# Reading a minibinder interface on a Bacteroidales HD domain protein

The starting design is a 64-residue helical minibinder that rests its second and third helices, and the loop between them, against an HD domain-containing protein from Bacteroidales.

Target sequence: MDKAKVMSQAEAEVMPVIMTFYEPGTPLTELLLTHSRLVAEKALDCMERHPELDLDAVEVARAALLHDIGIIRTDAKGIHCYGTEPYIRHGILGRAMLEEKGLQQEAMVCERHTGAGISAEEIEMAQMPLPVRDMLPQTMLEKLICYADKFYSKSGDPSKEKSPERIRTSLSRFGSASIERFDALRRLFG

Starting binder: RLLEYFTEEEIENNPPLRYMYRFSLAVEETGGDDEFDEEEKAMMQVFRDLFGEEIAEIFSPYLR

This is the structural model for those sequences.
């Protein structure tokens, strides 16, 4: 697979959507693009190692590039987000933004990518400010983006890839179900 | 530390408080010098909204 050609095509297709909501050249826009490109490249690398996945590379890159589009609406000043919504909502906010653009597949990737997914039970138990429904990756595309996303943080050094052990350490704080879901994703894409 | 604010019975009988207690124990076991990422900070935001700003002090040793 020619990753550079895939990325160039995917960016050309999604950049108009991103620029509907994001201003070129701002620190937030640069952070969003840096993070989402790293996630896209990680996802494409997984596909190269797993030819059985039968995924379209441009479709994967598009979904990765758009998965965090909702962060602009959230209050996360440390990553240049000056909106009013709690950060945990960035997935459902991204879903709403992309549904308005007719991008249904990419919208569901947004909703289902946070953590290693979030179950309705976890939302209710912690009283997270989210609709009480499963937000778990279901399609192979959703699972791949959720997995690839875990390897890069928008805080600290955004270009540094996390180890699987560091990912599991962070997920353990949210409970054993999160670790189990990540381990299942890792069996698919590791 | 959460026990400075709530009894064990109160924690056991309040699911979001029980979730926060479990989160705090896991942070203690895995913490050290690591800084919270945006997802952990998002959960801190949930806890502050539910239980007030003062409860966030439970986690201050791990936010350096």
């Amino acid at each position: 697979m020619d990753k550079a050609k895939v990325m160039s095509q995917a960016e050309a297709e999604v950049m108009p959507v991103i620029m509907t909501f994001y201003e070129p050249g701002t620190p937030l826009t640069e952070l969003l693009l840096t993070h989402s490109r790293l996630v896209a490249e990680k996802a494409l690398d997984c596909m190269e190692r797993h030819p059985e996945l039968d995924l379209d590379a441009v479709e994967v890159a598009r979904a990765a590039l758009l998965h965090d589009i909702g962060i602009i609406r959230t209050d996360a000043k440390g990553i240049h987000c000056y909106g009013t919504e709690p950060y945990i909502r960035h997935g459902i906010l991204g879903r709403a933004m992309l549904e308005e653009k007719g991008l249904q597949q990419e919208a569901m990737v947004c909703e289902r990518h946070t953590g290693a997914g979030i179950s309705a039970e976890e939302i209710e138990m912690a009283q997270m400010p989210l609709p009480v429904r499963d937000m778990l990756p279901q399609t192979m595309l959703e699972k791949l983006i959720c997995y690839a996303d875990k390897f890069y943080s928008k805080s600290g050094d955004p270009s540094k890839e996390k180890s699987p052990e560091r990912i599991r350490t962070s997920l353990s704080r949210f409970g054993s179900a999160s670790i189990e879901r990540f381990d299942a994703l890792r069996r698919l894409f590791g | 530390r959460l026990l400075e604010y709530f009894t064990e019975e109160e924690i056991e009988n309040n699911p979001p408080l029980r979730y926060m207690y479990r989160f705090s124990l896991a942070v203690e076991e895995t913490g050290g010098d690591d800084e919270f990422d945006e997802e952990e900070k998002a959960m801190m935001q949930v806890f502050r909204d539910l239980f007030g700003e003062e409860i966030a002090e439970i986690f201050s040793p791990y936010l350096r």

Binder helix 2 runs from target M125, A126 and Q127 across to target R173 and F174. The loop and the start of helix 3 are acidic and face target K150, K154, K162, R166 and R173. Further along, helix 3 lies against target Y87, I88 and P129.

All structures and binding outcomes here are computed predictions, not measurements. Each candidate adds substitutions to the template, meaning the best design so far, and is judged against it.

## The acidic start of helix 3 and its surroundings

Candidate 1 combines R22G, F23K, E39F and Q45K, and is predicted to be severely damaging. In the template, F23 lies against target R173 and F174, binder E39 forms a salt bridge with target K150, and binder R22 and Q45 hydrogen-bond to the target backbone. The candidate cannot be placed reliably, so its new contacts are unknown. Plausibly, lysine at 23 is repelled by the target arginine, while phenylalanine at 39 leaves the target lysine without a partner.

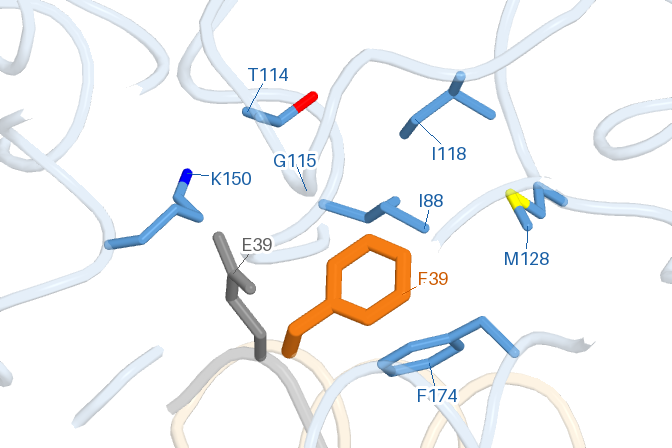
E39F near target T114, G115 and K150, with the old side chain in gray, the new one in orange and target residues in blue. Each close-up shows one of several predicted models, with close polar atoms joined by dashes; a bond that most other predictions lack is treated as absent in the text.

Candidate 2, with D37L, A42V, M43W and Q45M, is also predicted to be very damaging. No dependable binding mode emerges. Leucine cannot keep the salt bridge from D37 to target K162. Crowding may add to the cost, since A42 already sits against target Y87 and I88, binder M43 against target M128 and F174, and both replacements are bulkier.

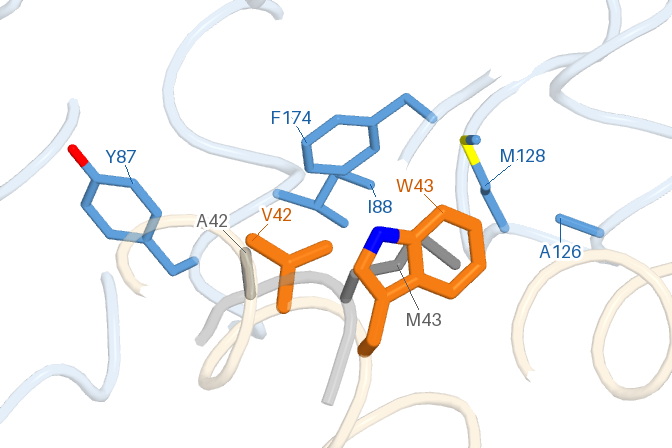
M43W and A42V overlaid on the template's pose, with target Y87, I88, M128 and F174.

Candidate 3 makes P15L, A26D, F36Q and E38H, which together are predicted to be strongly damaging. Template E38 lies against target Y87, hydrogen-bonds along target S153 to S155 and pairs with the charge of target K154. Histidine lacks the carboxylate that suits this nest of hydrogen-bond donors. That makes it a suspect, though the candidate's placement is too uncertain to check.

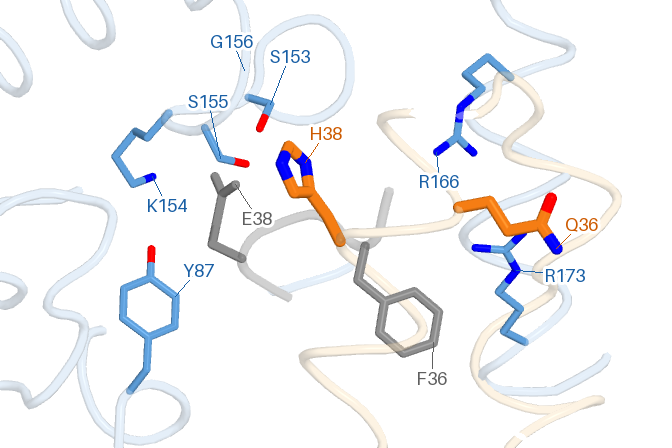
E38H and F36Q overlaid on the template's pose, beside target Y87, S153, K154 and S155.

P15V, T30N, E40S and A42M make up candidate 4, which is predicted to be highly damaging. Both T30 and E40 hold target R173 in the template, through hydrogen bonding and a salt bridge respectively. Serine gives up that charge, and methionine at 42 may crowd target Y87 and I88. Without a trustworthy complex, these explanations remain inferences.

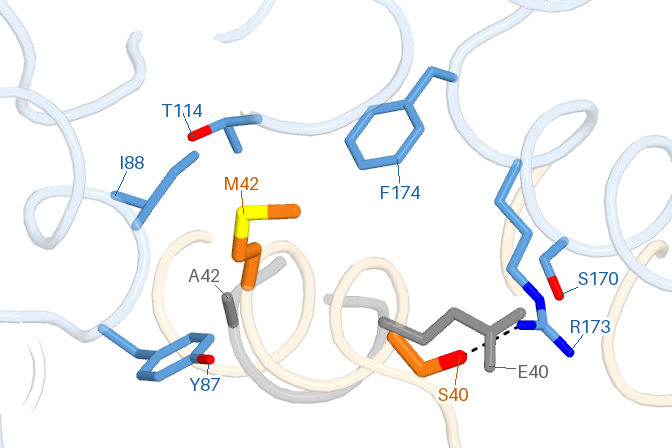
A42M and E40S with target Y87, I88, R173 and F174.

Candidate 5 brings R22L, D37R, E38R and E39D, a set predicted to be severely damaging. In the template, D37 and E38 pair with target K162 and K154. Reversing both charges likely turns attraction into repulsion, and the binder finds no well-defined position.

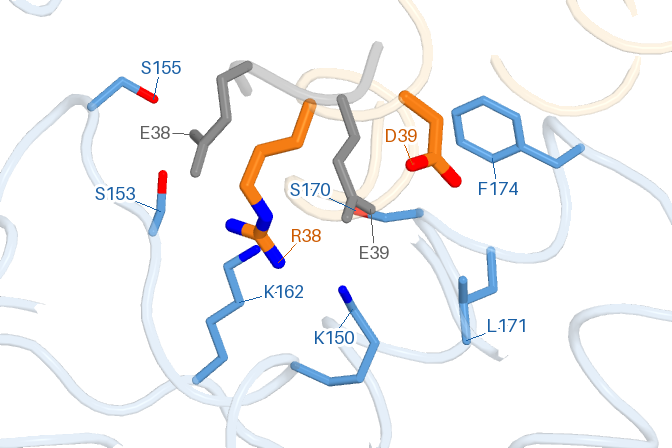
E38R and E39D overlaid on the template's pose, near target K150, S153, S155 and K162.

Candidate 6 carries R22S, E35F, F36M and E38A and is predicted to be very damaging as well. Its binding geometry is unresolved. E35 and F36 only graze the target in the template, so suspicion falls more on alanine erasing the polar side-chain contacts of E38, or on losing the bond from R22 to the backbone of target F174.

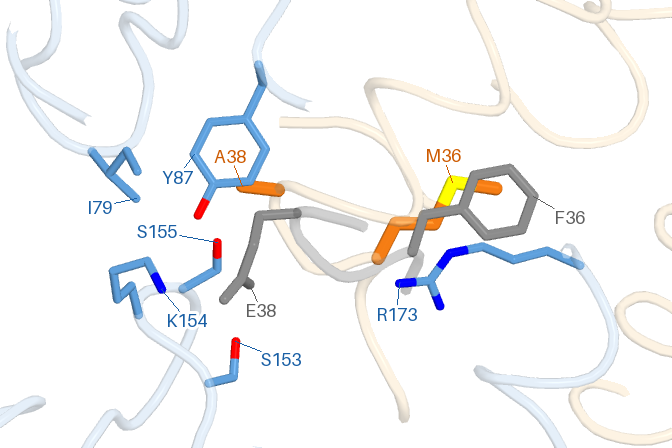
E38A and F36M with target Y87, S153, K154, S155 and R173.

## The face around target R173

Candidate 7 introduces V27S, T30I, D34M and A42G, and the combination is predicted to be advantageous. S27 hydrogen-bonds to target R173, where valine simply rested against it. I30 gives up threonine's hydrogen bonding and lies against target T169 and R173. M34 trades the salt bridge with target R166 for contact along target R166, T169 and S170, and its backbone bonds to target R173. G42 retains only a light touch on target Y87.

Elsewhere on the binder, F36 settles against target R173, while E38 and Q45 gain hydrogen bonds to the backbones of target S155 and D75. Binder Y19 loses its bond to target F174, and Q45 its contact with target P86. A reasonable reading is that target R173 is better enclosed, with nonpolar neighbors as well as hydrogen-bond partners, though no single substitution can take the credit. All four enter the template.

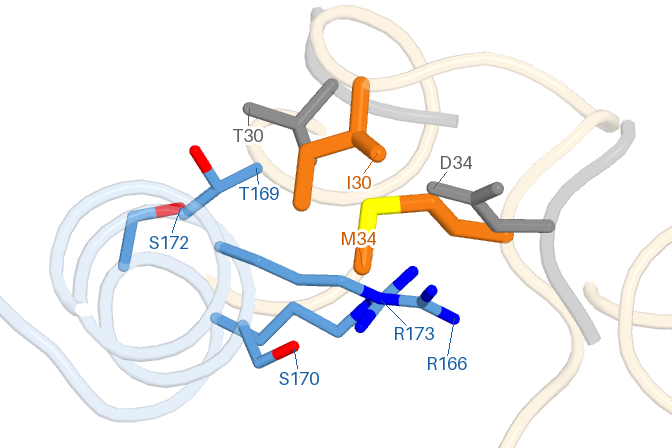
T30I and D34M with target R166, T169, S170 and R173.

Candidate 8 adds P15S, E39D, E40P and L63I to this new template and is predicted to be strongly damaging. Proline removes the salt bridge from E40 to target R173 and may distort helix 3, while the shorter D39 may not reach target K150. There is no reliable structure to confirm either idea.

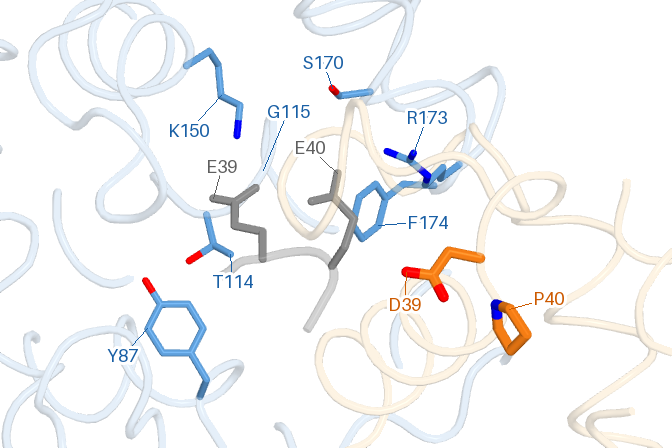
E39D and E40P overlaid on the template's pose, with target K150, R173 and F174.

With R22S, F23E, M34N and E40H, candidate 9 is predicted to be highly damaging. Template F23, M34 and E40 all contact target R173, so several of its neighbors change at once, including an aromatic ring and its charge partner. That could explain why the binder no longer has a convincing placement.

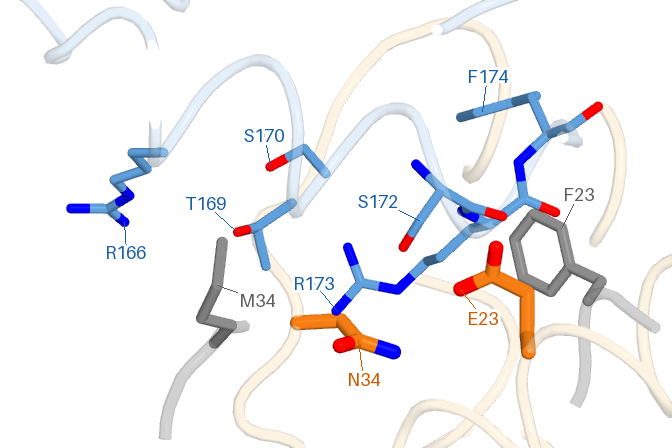
M34N and F23E overlaid on the template's pose, beside target R166, T169, R173 and F174.

In candidate 10, P15F, F23Q, E40L and Q45R are jointly predicted to be severely damaging. P15 only brushes target M125 in the template, whereas F23 and E40 both cover target R173 and F174. Losing that ring and that charge seems the likelier cause, although arginine could also disturb the bonds from Q45 to target D75 and Y87. The new contacts cannot be read with confidence.

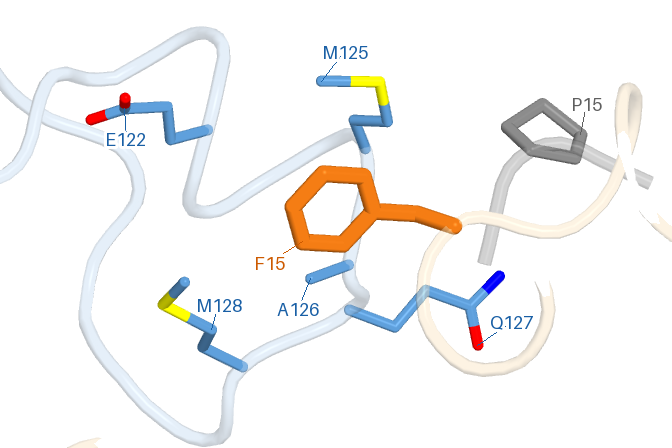
P15F overlaid on the template's pose, near target E122, M125, A126 and Q127.

## Along helices 2 and 3, from target Q127 to target K150

Candidate 11 combines P16H, F23D, A26Q and I30W and is predicted to be very damaging. H16 gains a hydrogen bond to the backbone of target A126, but binder positions 23, 26 and 30, which all lie against target R173 in the template, lose steady contact. The binder shifts, its S27 loses a hydrogen bond, and its Y19 moves from target M125 and A126 to target S172 and R173. A new bond at one end apparently cannot make up for unseating the rest of helix 2.

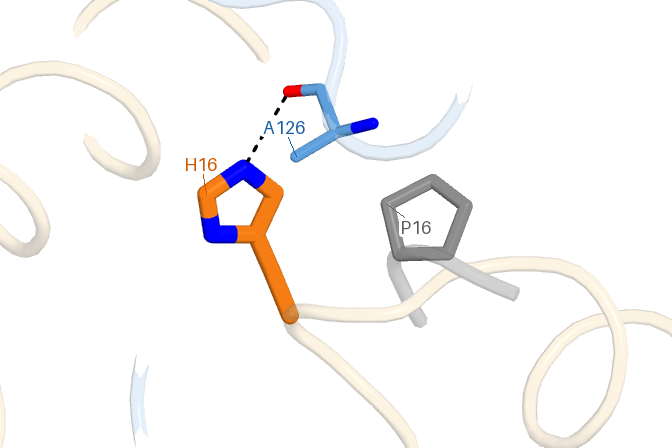
P16H beside target A126, with the template overlaid on the candidate's pose.

P16A, F36L, E39D and L50R, in candidate 12, are predicted to be damaging, though less severely. A16 makes a backbone hydrogen bond with target M125, and R50 adds hydrogen bonding to target Q127. However, D39 bonds to the backbone of target G115 and no longer pairs with target K150. L36 only skims target R173, and binder M34 loses its bond to that arginine. The central losses seem to outweigh the gains at the rim.

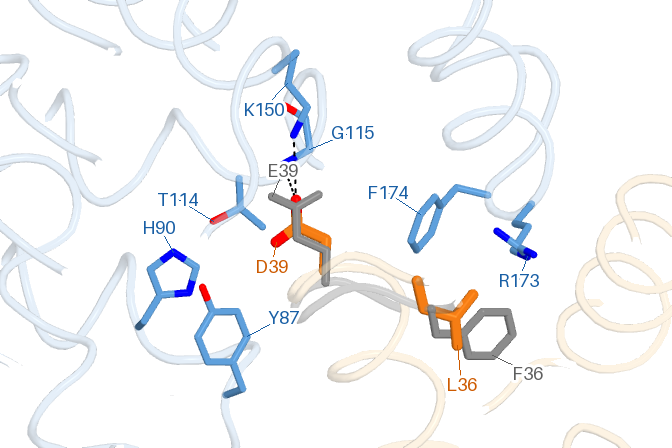
E39D and F36L with target G115, K150, R173 and F174.

Candidate 13 has R22M, F23M, M34E and E39D, and is predicted to be strongly damaging. E34 forms a salt bridge with target R166, as does binder E40, but methionine's broader contact is gone. M22 leaves the target, M23 keeps target R173 but loses target F174, and D39 again misses target K150. Binder A26, S27 and I30 also release target R173, suggesting that extra salt bridges are poor compensation for that enclosure.

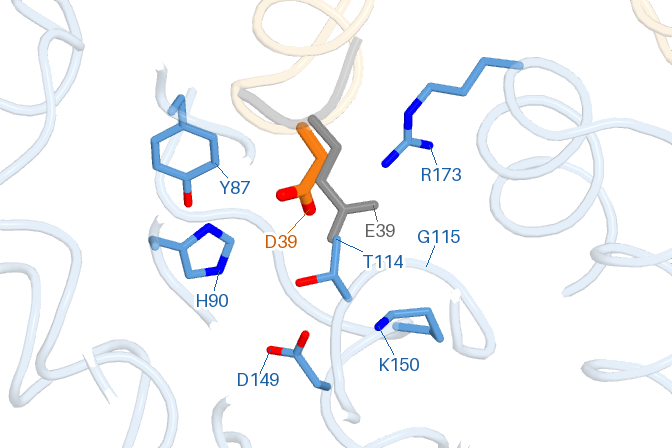
E39D among target Y87, H90, D149, K150 and R173.

Candidate 14 makes R22T, M34Y, E39L and E40N, a combination predicted to be highly damaging. Neither leucine nor asparagine can keep the glutamates' salt bridges to target K150 and R173, and a rigid tyrosine ring may fit poorly in place of flexible M34. No credible binding position is found.

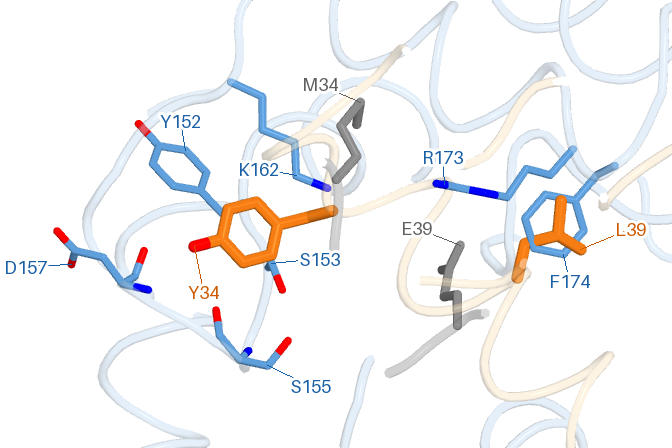
M34Y and E39L overlaid on the template's pose, with target S153, S155, K162 and R173.

## The binder's loop and positions away from the target

Candidate 15 introduces G32P, K41M, E54K and L63I and is predicted to be advantageous. None of these positions touches the target consistently, before or after. Binder D37 gains contact and a hydrogen bond with target S153, while binder E38 loses its bond to that serine. The contacts do not really explain the gain. Proline might stiffen the loop, but its effect is not isolated. All four substitutions are carried forward, including L63I, which is also part of candidate 8.

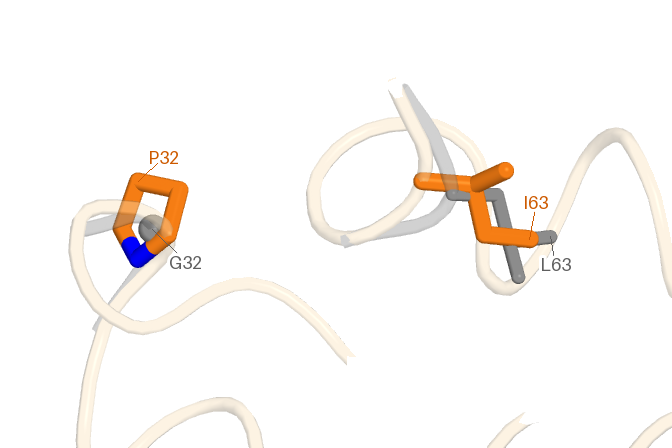
G32P and L63I, with no target residue close enough to be drawn.

Candidate 16 applies I30V, E38D, E40S and L50I to the updated template and is predicted to be damaging. D38 preserves most of glutamate's network and bonds to target S153, which binder D37 now releases. V30 loses target R173, S40 offers that arginine a hydrogen bond in place of a salt bridge, and I50 hardly reaches target Q127. Several modest losses of reach probably add up.

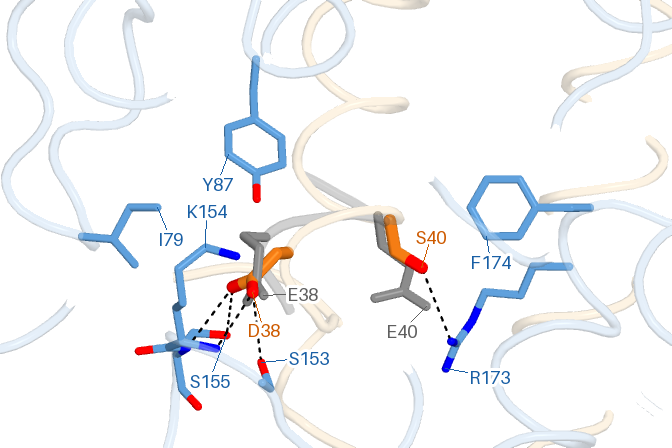
E38D and E40S with target S153, K154, S155 and R173.

Candidate 17 carries P16T, F23W, S27Q and F36Q, and is predicted to be severely damaging. T16 adds hydrogen bonds to target M125 and Q127, and W23 still covers target R173 and F174. But Q27 only grazes target R173, Q36 leaves it, and binder M34 loses its backbone bond there. Binder D37 also lets go of target S153. Once more, new bonds at the rim appear not to offset a looser hold on the arginine.

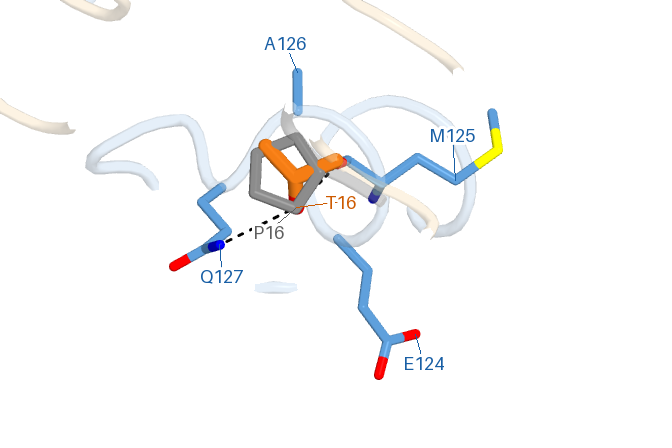
P16T beside target E124, M125, A126 and Q127.

## What this target asks of a binder

The best design is candidate 15, which is predicted to bind better than the start. It carries V27S, T30I, G32P, D34M, K41M, A42G, E54K and L63I.

Final binder: RLLEYFTEEEIENNPPLRYMYRFSLASEEIGPDMEFDEEEMGMMQVFRDLFGEKIAEIFSPYIR

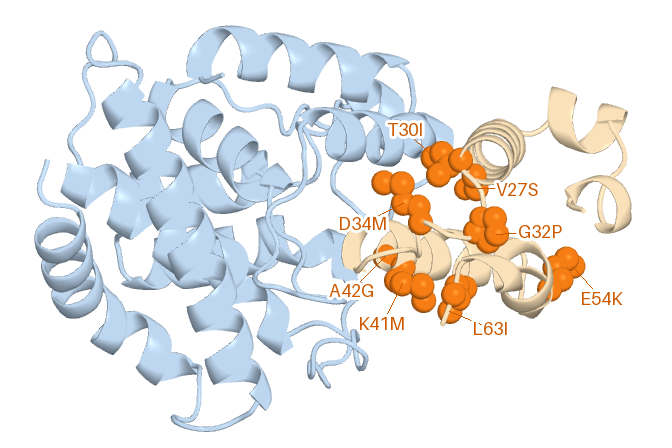
The final complex, with the target in pale blue, the binder in pale orange and side chains that differ from the start as orange spheres.

The predictions favor a binder that surrounds target R173 and covers target F174. In the best design, that means phenylalanines at binder positions 23 and 36, alanine at 26, a small hydrogen-bonding serine at 27, nonpolar side chains at 30, 34 and 43, and glutamate at 40.

They also favor keeping the neighboring acids: binder D37 for target K162, binder E38 for the target loop from S153 to S155, and binder E39 for target K150, where aspartate seems too short. Binder P16, Y19, Q45, V46 and L50 complete the edges. Position 42 appears best kept small, and every candidate that replaces binder R22 is predicted to fare much worse.

The predictions argue against neutralizing or reversing the acids at 37 to 40, replacing binder F23, adding large side chains to the contact faces of the helices, and trading contacts around target R173 for hydrogen bonds at the rim. Because the substitutions always come in groups, these preferences are patterns across candidates, and none is established for a single position.